# Minibinder mutations against a bacterial SGNH/GDSL hydrolase

The target is a bacterial protein of the SGNH/GDSL hydrolase family.

Target sequence: MASINPIRILLAGSSHTRLFFPFIESCLEGIAVVARLPCYAGRTDEILNSLTEWPLEGQDVVHVYSGHRDLMLNDDGLPFVNPGMFERNLRRIIEMLSSLTNAKIVFSNIPPVADSILRRDSGRNHRIIHYNRIINYVAGDSGVPVHDFYGFALRYQGGASKYLDGVHFSREFYREFGRNLSDYLIKIAPPRG

Starting binder: MERTYITKEEAEALMEKFKDNSLLDYNADDNPVEIPFDEEKGLAYLIFKDDDGDYWIFTLPLK

Co-folded model of the target and the binder:
């Protein structure tokens, strides 16, 4: 059953977003028109370089997932985007999106990785927690809601089997996550006249 | 989930077949090097390459 004037949602992000997109689209069939970026939106600095090309016209909600690739370590053992730069990039992303669209801006935070990843990068989940605090601070300052992907993943009862490769999740996880995020997006969407 | 090892030729064929609909991962040994998407079958192929140069894959249904 299609709405006469459906909510228009743009999903912008990296591999998780590409993987859960079909489940969101299915959950919201007849309720919202869901689109994703044609291009990859990974690190916050990469997002800043592409924002003016995003298909923002007519969107009611823009969902952004970013930050995991920022906190991954380069060859020198340093984050690709350090915490200070990550904060500045997030503030600039919000500023630019607010100037380019009237859509409701919403973030998801960053889910934890499996123990298997920690063998090669023991600090990965500590950095995820730190970068999620930055997302919360910046979003709070700007009145931008944050969907709790980290908490959903942490509490998901699939245990260790929820991970496909230690970073990405099982089909069942993405199906259930897709329902959770779909419900959230509809809840925060602007009222339709 | 169990790894499925594939040849370099098989990995490259998948990457070429879906080159206009894939994600590249530039920065980690423990992440996929590429994720081609087969929209017709509703599948994502998470393609990995290890330090020995061997390729392996997870196939993830998306519908």
């Amino acid at each position: 059953m299609a709405s006469i004037n459906p909510i228009r949602i743009l999903l912008a992000g990296s591999s998780h977003t590409r993987l859960f997109f079909p489940f969101i689209e299915s959950c919201l069939e007849g309720i919202a028109v869901v689109a994703r970026l044609p291009c990859y939106a990974g690190r916050t600095d990469e997002i800043l370089n592409s924002l003016t090309e995003w298909p923002l016209e007519g969107q009611d909600v823009v969902h952004v997932y970013s930050g995991h690739r920022d906190l991954m370590l380069n060859d020198d053992g340093l984050p690709f985007v350090n915490p200070g730069m990550f904060e500045r990039n997030l503030r600039r992303i919000i500023e630019m999106l607010s100037s380019l669209t009237n859509a409701k801006i919403v973030f998801s935070n960053i889910p934890p990785v499996a123990d298997s990843i920690l063998r090669r990068d023991s600090g990965r989940n500590h950095r995820i927690i730190h970068y999620n605090r930055i997302i919360n601070y910046v979003a709070g300052d700007s009145g931008v809601p944050v969907h709790d992907f980290y908490g959903f993943a942490l509490r998901y009862q699939g245990g260790a089997s929820k991970y496909l490769d230690g970073v990405h999740f099982s089909r069942e996880f993405y199906r259930e996550f897709g329902r959770n995020l779909s419900d959230y997006l509809i809840k925060i969407a602007p009222p339709r006249g | 989930m169990e790894r499925t090892y594939i040849t370099k030729e098989e990995a490259e064929a998948l990457m070429e077949k879906f080159k206009d609909n894939s994600l590249l991962d530039y920065n980690a040994d423990d992440n996929p090097v590429e994720i081609p998407f087969d929209e017709e079958k509703g599948l994502a192929y998470l393609i990995f390459k290890d330090d020995d140069g061997d390729y392996w894959i997870f196939t993830l249904p998306l519908k």

Every structure and effect described here is a computed prediction, with no binding measurements behind it.

## Facing the target's arginines

The first mutant carries Leu23→Tyr, in the binder's first strand, where leucine rests against the target's Ser15, Arg18 and Tyr40. The modelled interaction gets weaker, and the starting binder remains the working design. Tyrosine keeps Ser15 and Tyr40 but trades Arg18 for Ser14. Elsewhere, binder Glu39 gains a salt bridge to target Arg36, while binder Leu60 leaves target Leu19. The ring may be too large to sit as leucine does.

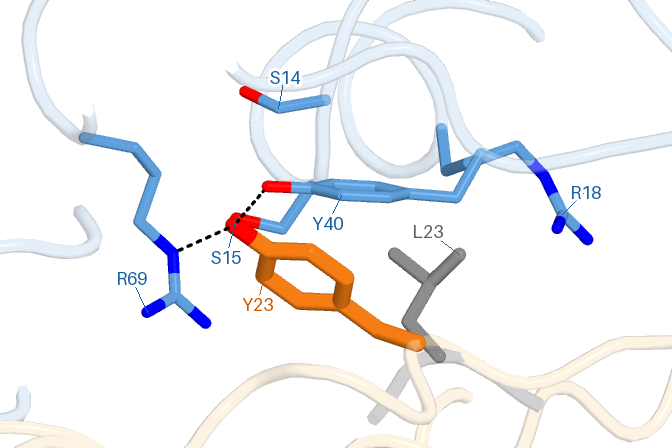
Leu23→Tyr near target Ser14, Ser15, Arg18 and Tyr40, with the old side chain gray, the new one orange and target residues blue. The close-ups each come from a single predicted structure, whose polar contacts are dashed; some don't hold up in repeat predictions, and the text doesn't count them.

Asp29→Gln alters a binder loop residue that forms a salt bridge with target Arg120. It is predicted to be tolerated, with no real change, and is not kept. Glutamine hydrogen-bonds to target Arg124 instead, which may offset the lost charge pair.

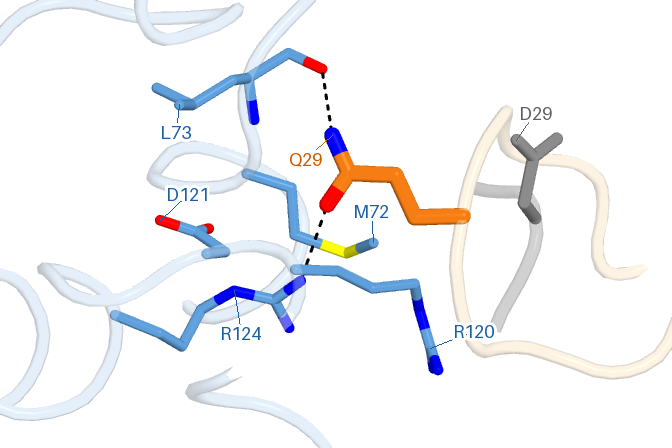
Asp29→Gln with target Arg120 and Arg124.

In the binder's second strand, Phe37→Met replaces a ring lying against target Arg18 and Leu19. This is predicted to be severely damaging, so phenylalanine stays. The mutant has no reliable placement on the target, suggesting that a flexible hydrophobic chain cannot substitute for the broad, rigid ring.

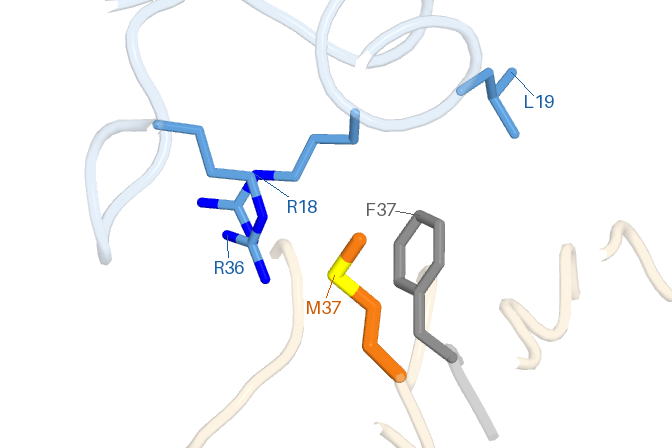
Phe37→Met beside target Arg18, Leu19 and Arg36.

## The binder's C-terminal strands and tail

Pro61→Asp changes a residue in the binder's fourth strand that touches target Arg171. The modelled interaction gets stronger, and this mutant becomes the working design. Asp61 makes a backbone hydrogen bond to Arg171, and the binder shifts so that its Asp25 nestles against target Ser15 and hydrogen-bonds to Ser15 and His168. Binder Asp30, Pro32 and Phe58 lose contact with target Ile117, His168 and Asp165, respectively. Removing proline's ring may free the backbone to settle more favorably; no salt bridge from the new carboxylate is seen.

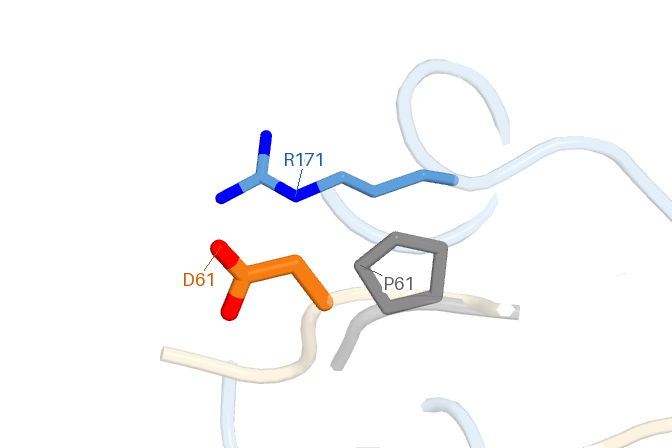
Pro61→Asp next to target Arg171.

On the same binder strand, Phe58→Gln replaces a ring that leans on target Leu164. The modelled interaction becomes much weaker, and the mutation is dropped. Glutamine still reaches Leu164, but the binder moves: its Pro32 returns to target His168, and its Asp25 loses Ser15 and the hydrogen bond to His168. A polar amide is probably a poor partner for leucine.

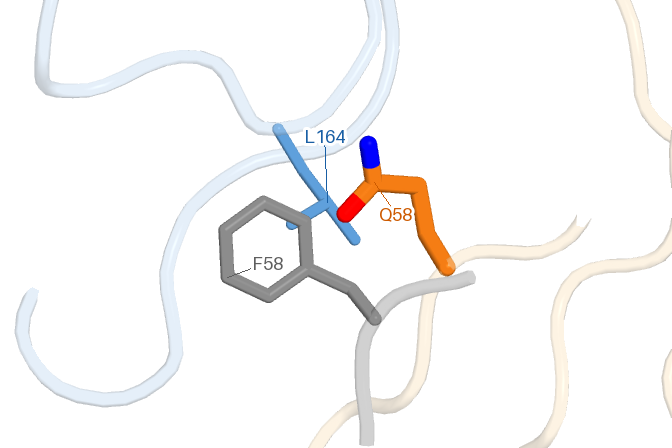
Phe58→Gln against target Leu164.

Leu46→Phe enlarges a side chain in the binder's third strand that contacts target Leu19 and His168. The prediction is that it is damaging, and the working design stands. The ring keeps both partners and adds target Leu164, while binder Leu62 reaches Leu19. However, binder Asp25 comes away from His168 and binder Asn27 from target Asp165, so the extra bulk may lift the first strand.

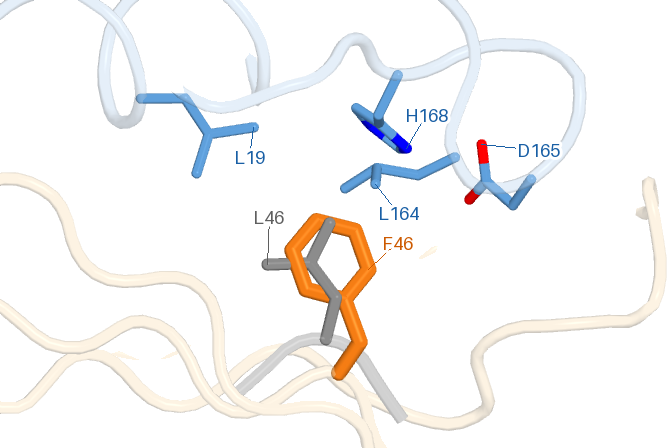
Leu46→Phe among target Leu19, Leu164, Asp165 and His168.

Phe58→Trp returns to the binder ring resting on target Leu164. The modelled interaction weakens sharply, so Phe58 is retained. No dependable binding arrangement emerges. Taken with the glutamine mutant, this suggests that the position needs both a nonpolar surface and a size close to phenylalanine's.

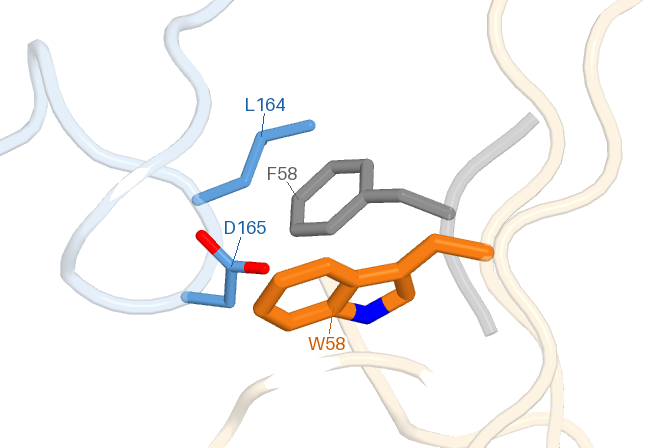
Phe58→Trp near target Leu164 and Asp165.

Lys63→Asp reverses the side-chain charge of the binder's last residue, which makes a backbone hydrogen bond to target Arg171. It is predicted to be highly damaging and is set aside. The backbone bond survives, but binder Asp25 loses Ser15 and its hydrogen bond to His168 on the target. Binder Asn27, Asp30 and Pro32 pick up target Met72, Ile117 and His168, respectively. An acid near arginine might seem attractive, and the local contacts do not explain the result.

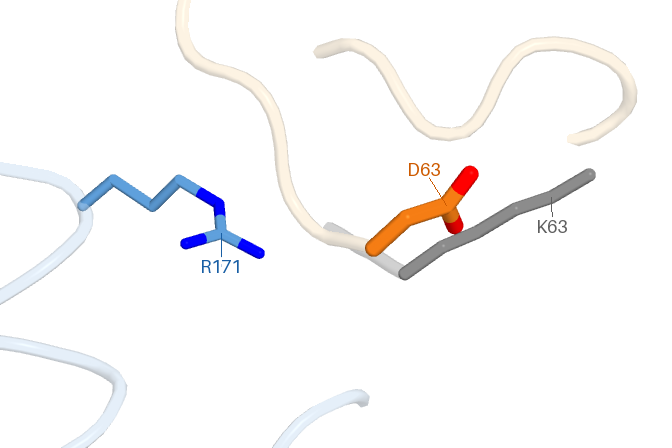
Lys63→Asp beside target Arg171.

Leu62→Phe alters the neighboring tail residue, which sits on the target's helical Pro22 and Phe23. The modelled interaction gets far weaker, and leucine is kept. The mutant cannot be placed with confidence, perhaps because this hydrophobic patch accommodates a branched side chain more easily than a larger, flat ring.

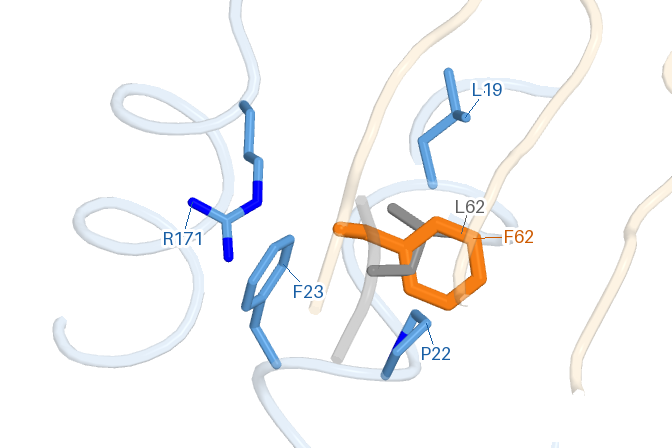
Leu62→Phe with target Leu19, Pro22, Phe23 and Arg171.

## The binder's N-terminal strands

Pro32→Lys changes a second-strand residue that has no lasting target contact in the working design. The mutation is predicted to be advantageous and is carried forward alongside Asp61. Lysine has no steady partner either, but binder Ala28 gains a backbone-to-backbone hydrogen bond with target Asp165. Binder Val33 leaves target His168, and binder Phe48 leaves Leu164 and Asp165. The effect appears indirect: replacing proline may let the preceding loop meet the target's backbone.

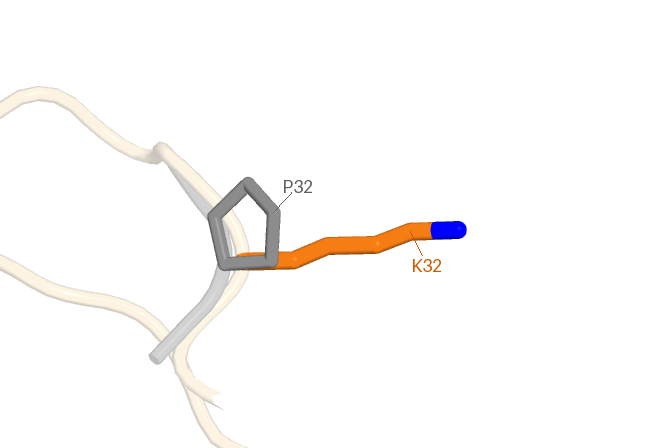
Pro32→Lys, with no target residue close enough to be drawn.

Asp25→Tyr replaces the first-strand carboxylate that touches and hydrogen-bonds to target Ser15 and His168. The modelled interaction is much weaker, and the working design is unchanged. No trustworthy complex is obtained. Tyrosine removes the charge and probably overfills a closely fitted polar site.

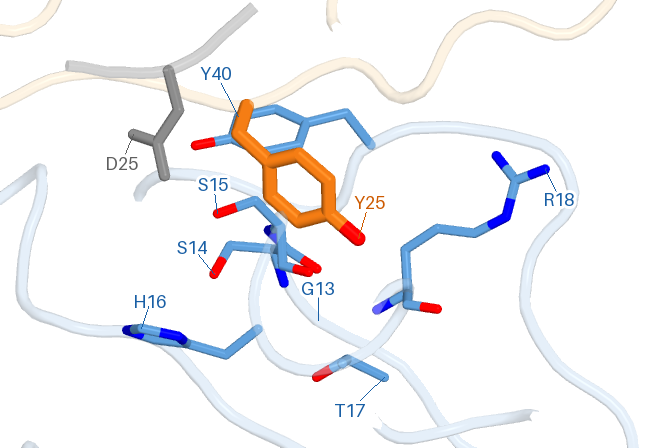
Asp25→Tyr laid onto the working design's pose, near target Ser14, Ser15, His16 and Arg18.

Asp25→Ser puts a small hydroxyl side chain at that same contact with Ser15 and His168. A severely damaging effect is predicted, and aspartate stays. This mutant also lacks a reliable placement, so crowding cannot explain both outcomes. The site seems to need the carboxylate's charge and hydrogen-bonding geometry, plausibly because target Arg69 lies nearby.

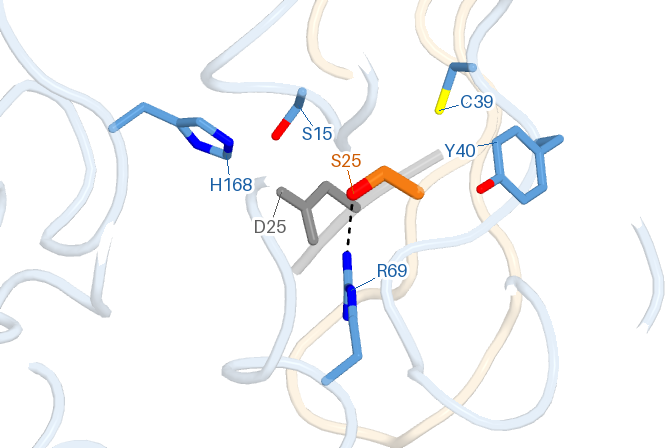
Asp25→Ser among target Ser15, Tyr40, Arg69 and His168.

## Around the target's Leu164 and His168

Leu46→Ala shortens the binder side chain that now touches only target His168. The modelled interaction gets substantially weaker, and the mutation is discarded. The binder finds no well-defined position. Alanine probably leaves a gap against the histidine, or withdraws support from neighboring binder side chains.

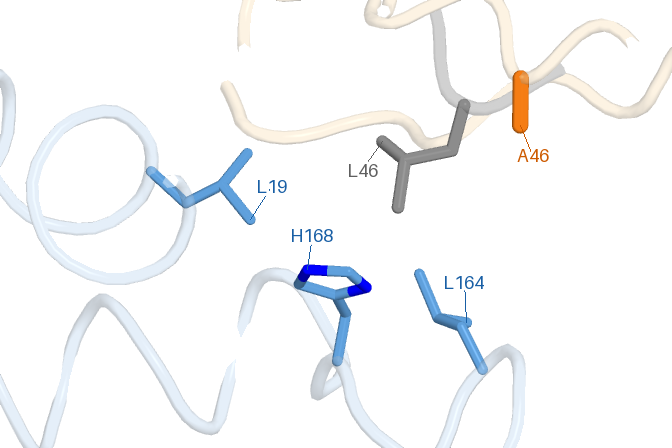
Leu46→Ala near target Leu19, Leu164 and His168.

Leu46→Phe revisits that His168 contact, this time in the working design containing Lys32. Here it is predicted to be highly damaging, so leucine remains. The ring again touches target Leu19, Leu164 and His168, while binder Phe48 gains target Asp165 and binder Leu62 gains Leu19. Yet binder Asp51 loses its salt bridge to target Arg120, and binder Leu60 leaves Leu164. With alanine also disfavored, leucine's intermediate size seems to matter more than added contact.

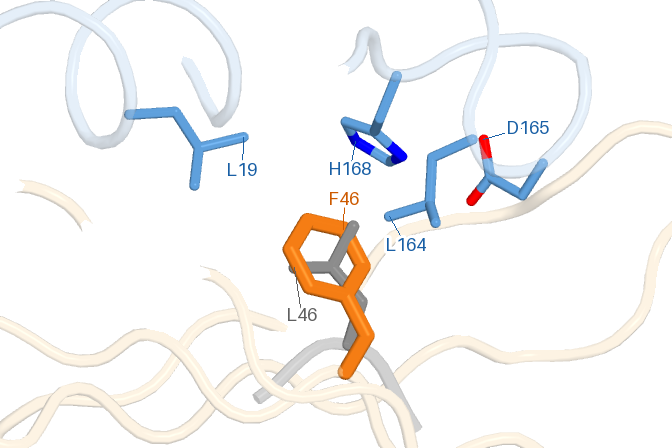
Leu46→Phe in the Lys32 background, with target Leu19, Leu164, Asp165 and His168.

Leu60→Trp enlarges a fourth-strand binder residue lodged among target Leu164, Arg171 and Tyr174. The modelled interaction becomes far weaker, and the mutant goes no further. Its arrangement on the target is uncertain; the indole is likely too large for the space between these side chains.

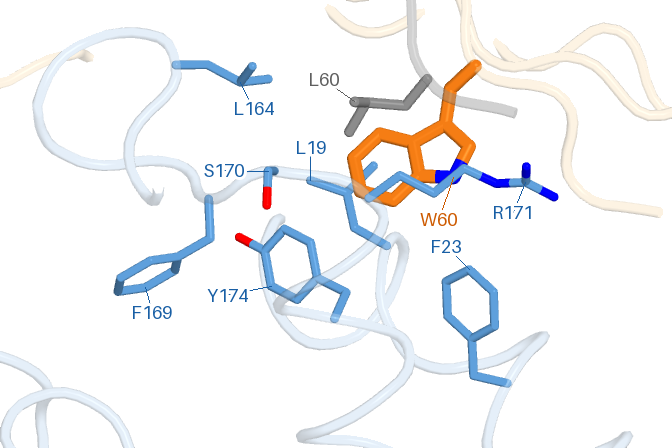
Leu60→Trp surrounded by target Leu19, Phe23, Leu164, Arg171 and Tyr174.

## Near the target's Arg36 and Tyr40

Glu39→Tyr removes a binder loop carboxylate that forms salt bridges with target Arg18 and Arg36. The mutation is predicted to be very damaging and is not adopted. Tyrosine manages only a hydrogen bond to Arg36. Binder Asn21 loses its hydrogen bond to Arg18 and binder Asp25 packs less against target His168, although binder Asp30 and Phe48 gain target Met72 and Asp165. A neutral hydroxyl probably cannot replace a negative charge shared between arginines.

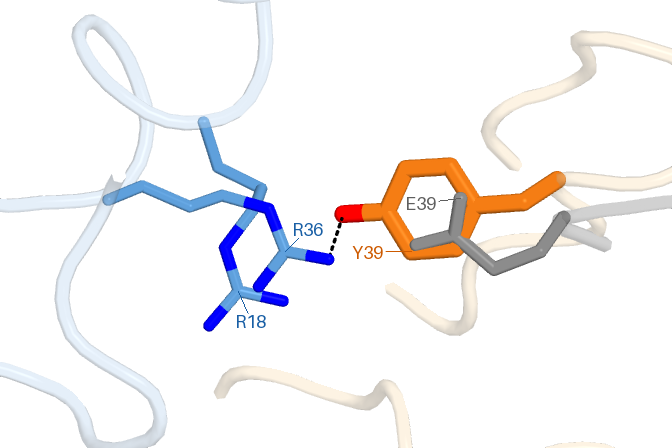
Glu39→Tyr with target Arg18 and Arg36.

Leu24→Tyr changes a first-strand binder residue that only grazes target Tyr40. The modelled interaction gets stronger, and the mutation joins the working design. Tyr24 lies against target Arg69 and makes a backbone hydrogen bond to it. Binder Asn21 and Asp25 give up their hydrogen bonds to target Arg18 and His168, respectively. Aromatic rings pair well with arginine, and the new contact probably outweighs those losses.

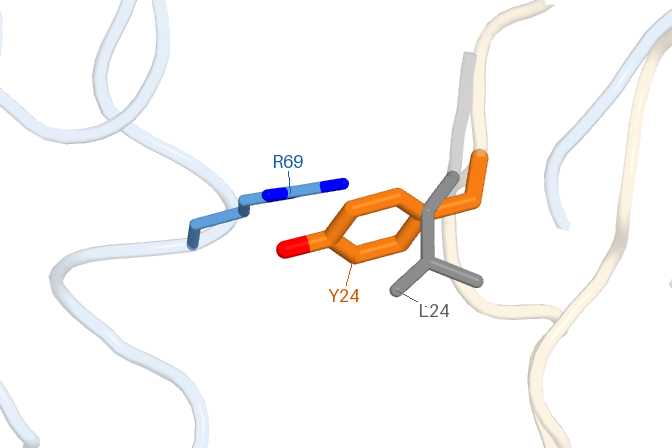
Leu24→Tyr beside target Arg69.

## The whole interface

The best design combines Leu24→Tyr, Pro32→Lys and Pro61→Asp. Its interface is confidently modelled, and its predicted interaction is much stronger than that of the starting binder.

Final binder: MERTYITKEEAEALMEKFKDNSLYDYNADDNKVEIPFDEEKGLAYLIFKDDDGDYWIFTLDLK

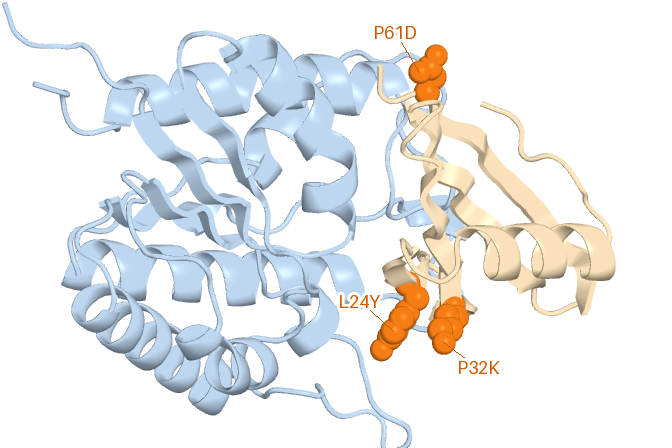
The final complex, with the target pale blue, the binder pale orange and the side chains that differ from the start as orange spheres.

The predictions favor closely sized hydrophobic side chains at the binder positions that carry the interface. Leu23 covers target Ser15, Arg18 and Tyr40, Phe37 covers Arg18 and Leu19, and Leu46 meets His168. Toward the binder's end, Phe58 rests on target Leu164 and Asp165, Leu60 fits among Leu164, Arg171 and Tyr174, and Leu62 sits on Pro22 and Phe23. Every replacement tried at these positions weakens the modelled interaction. The favorable enlargement, Tyr24 against target Arg69, comes where the original residue had little contact.

They also favor acids at particular sites. Binder Asp25 hydrogen-bonds to target Ser15, touches His168 and forms a salt bridge with Arg69, while binder Glu39 pairs with Arg18 and Arg36. Binder position 29 accepts a neutral amide, and position 63 is better left as lysine than made acidic.

Backbone hydrogen bonds complete the picture, linking binder Tyr24 to target Arg69, Ala28 to Asp165, and Asp61 and Lys63 to Arg171. Lysine at 32 and aspartate at 61 are favored over proline, probably by giving the backbone more freedom. The changes to avoid are adding bulk at already fitted contacts, trimming Leu46, replacing the rings of Phe37 or Phe58, and removing the charge from Asp25 or Glu39.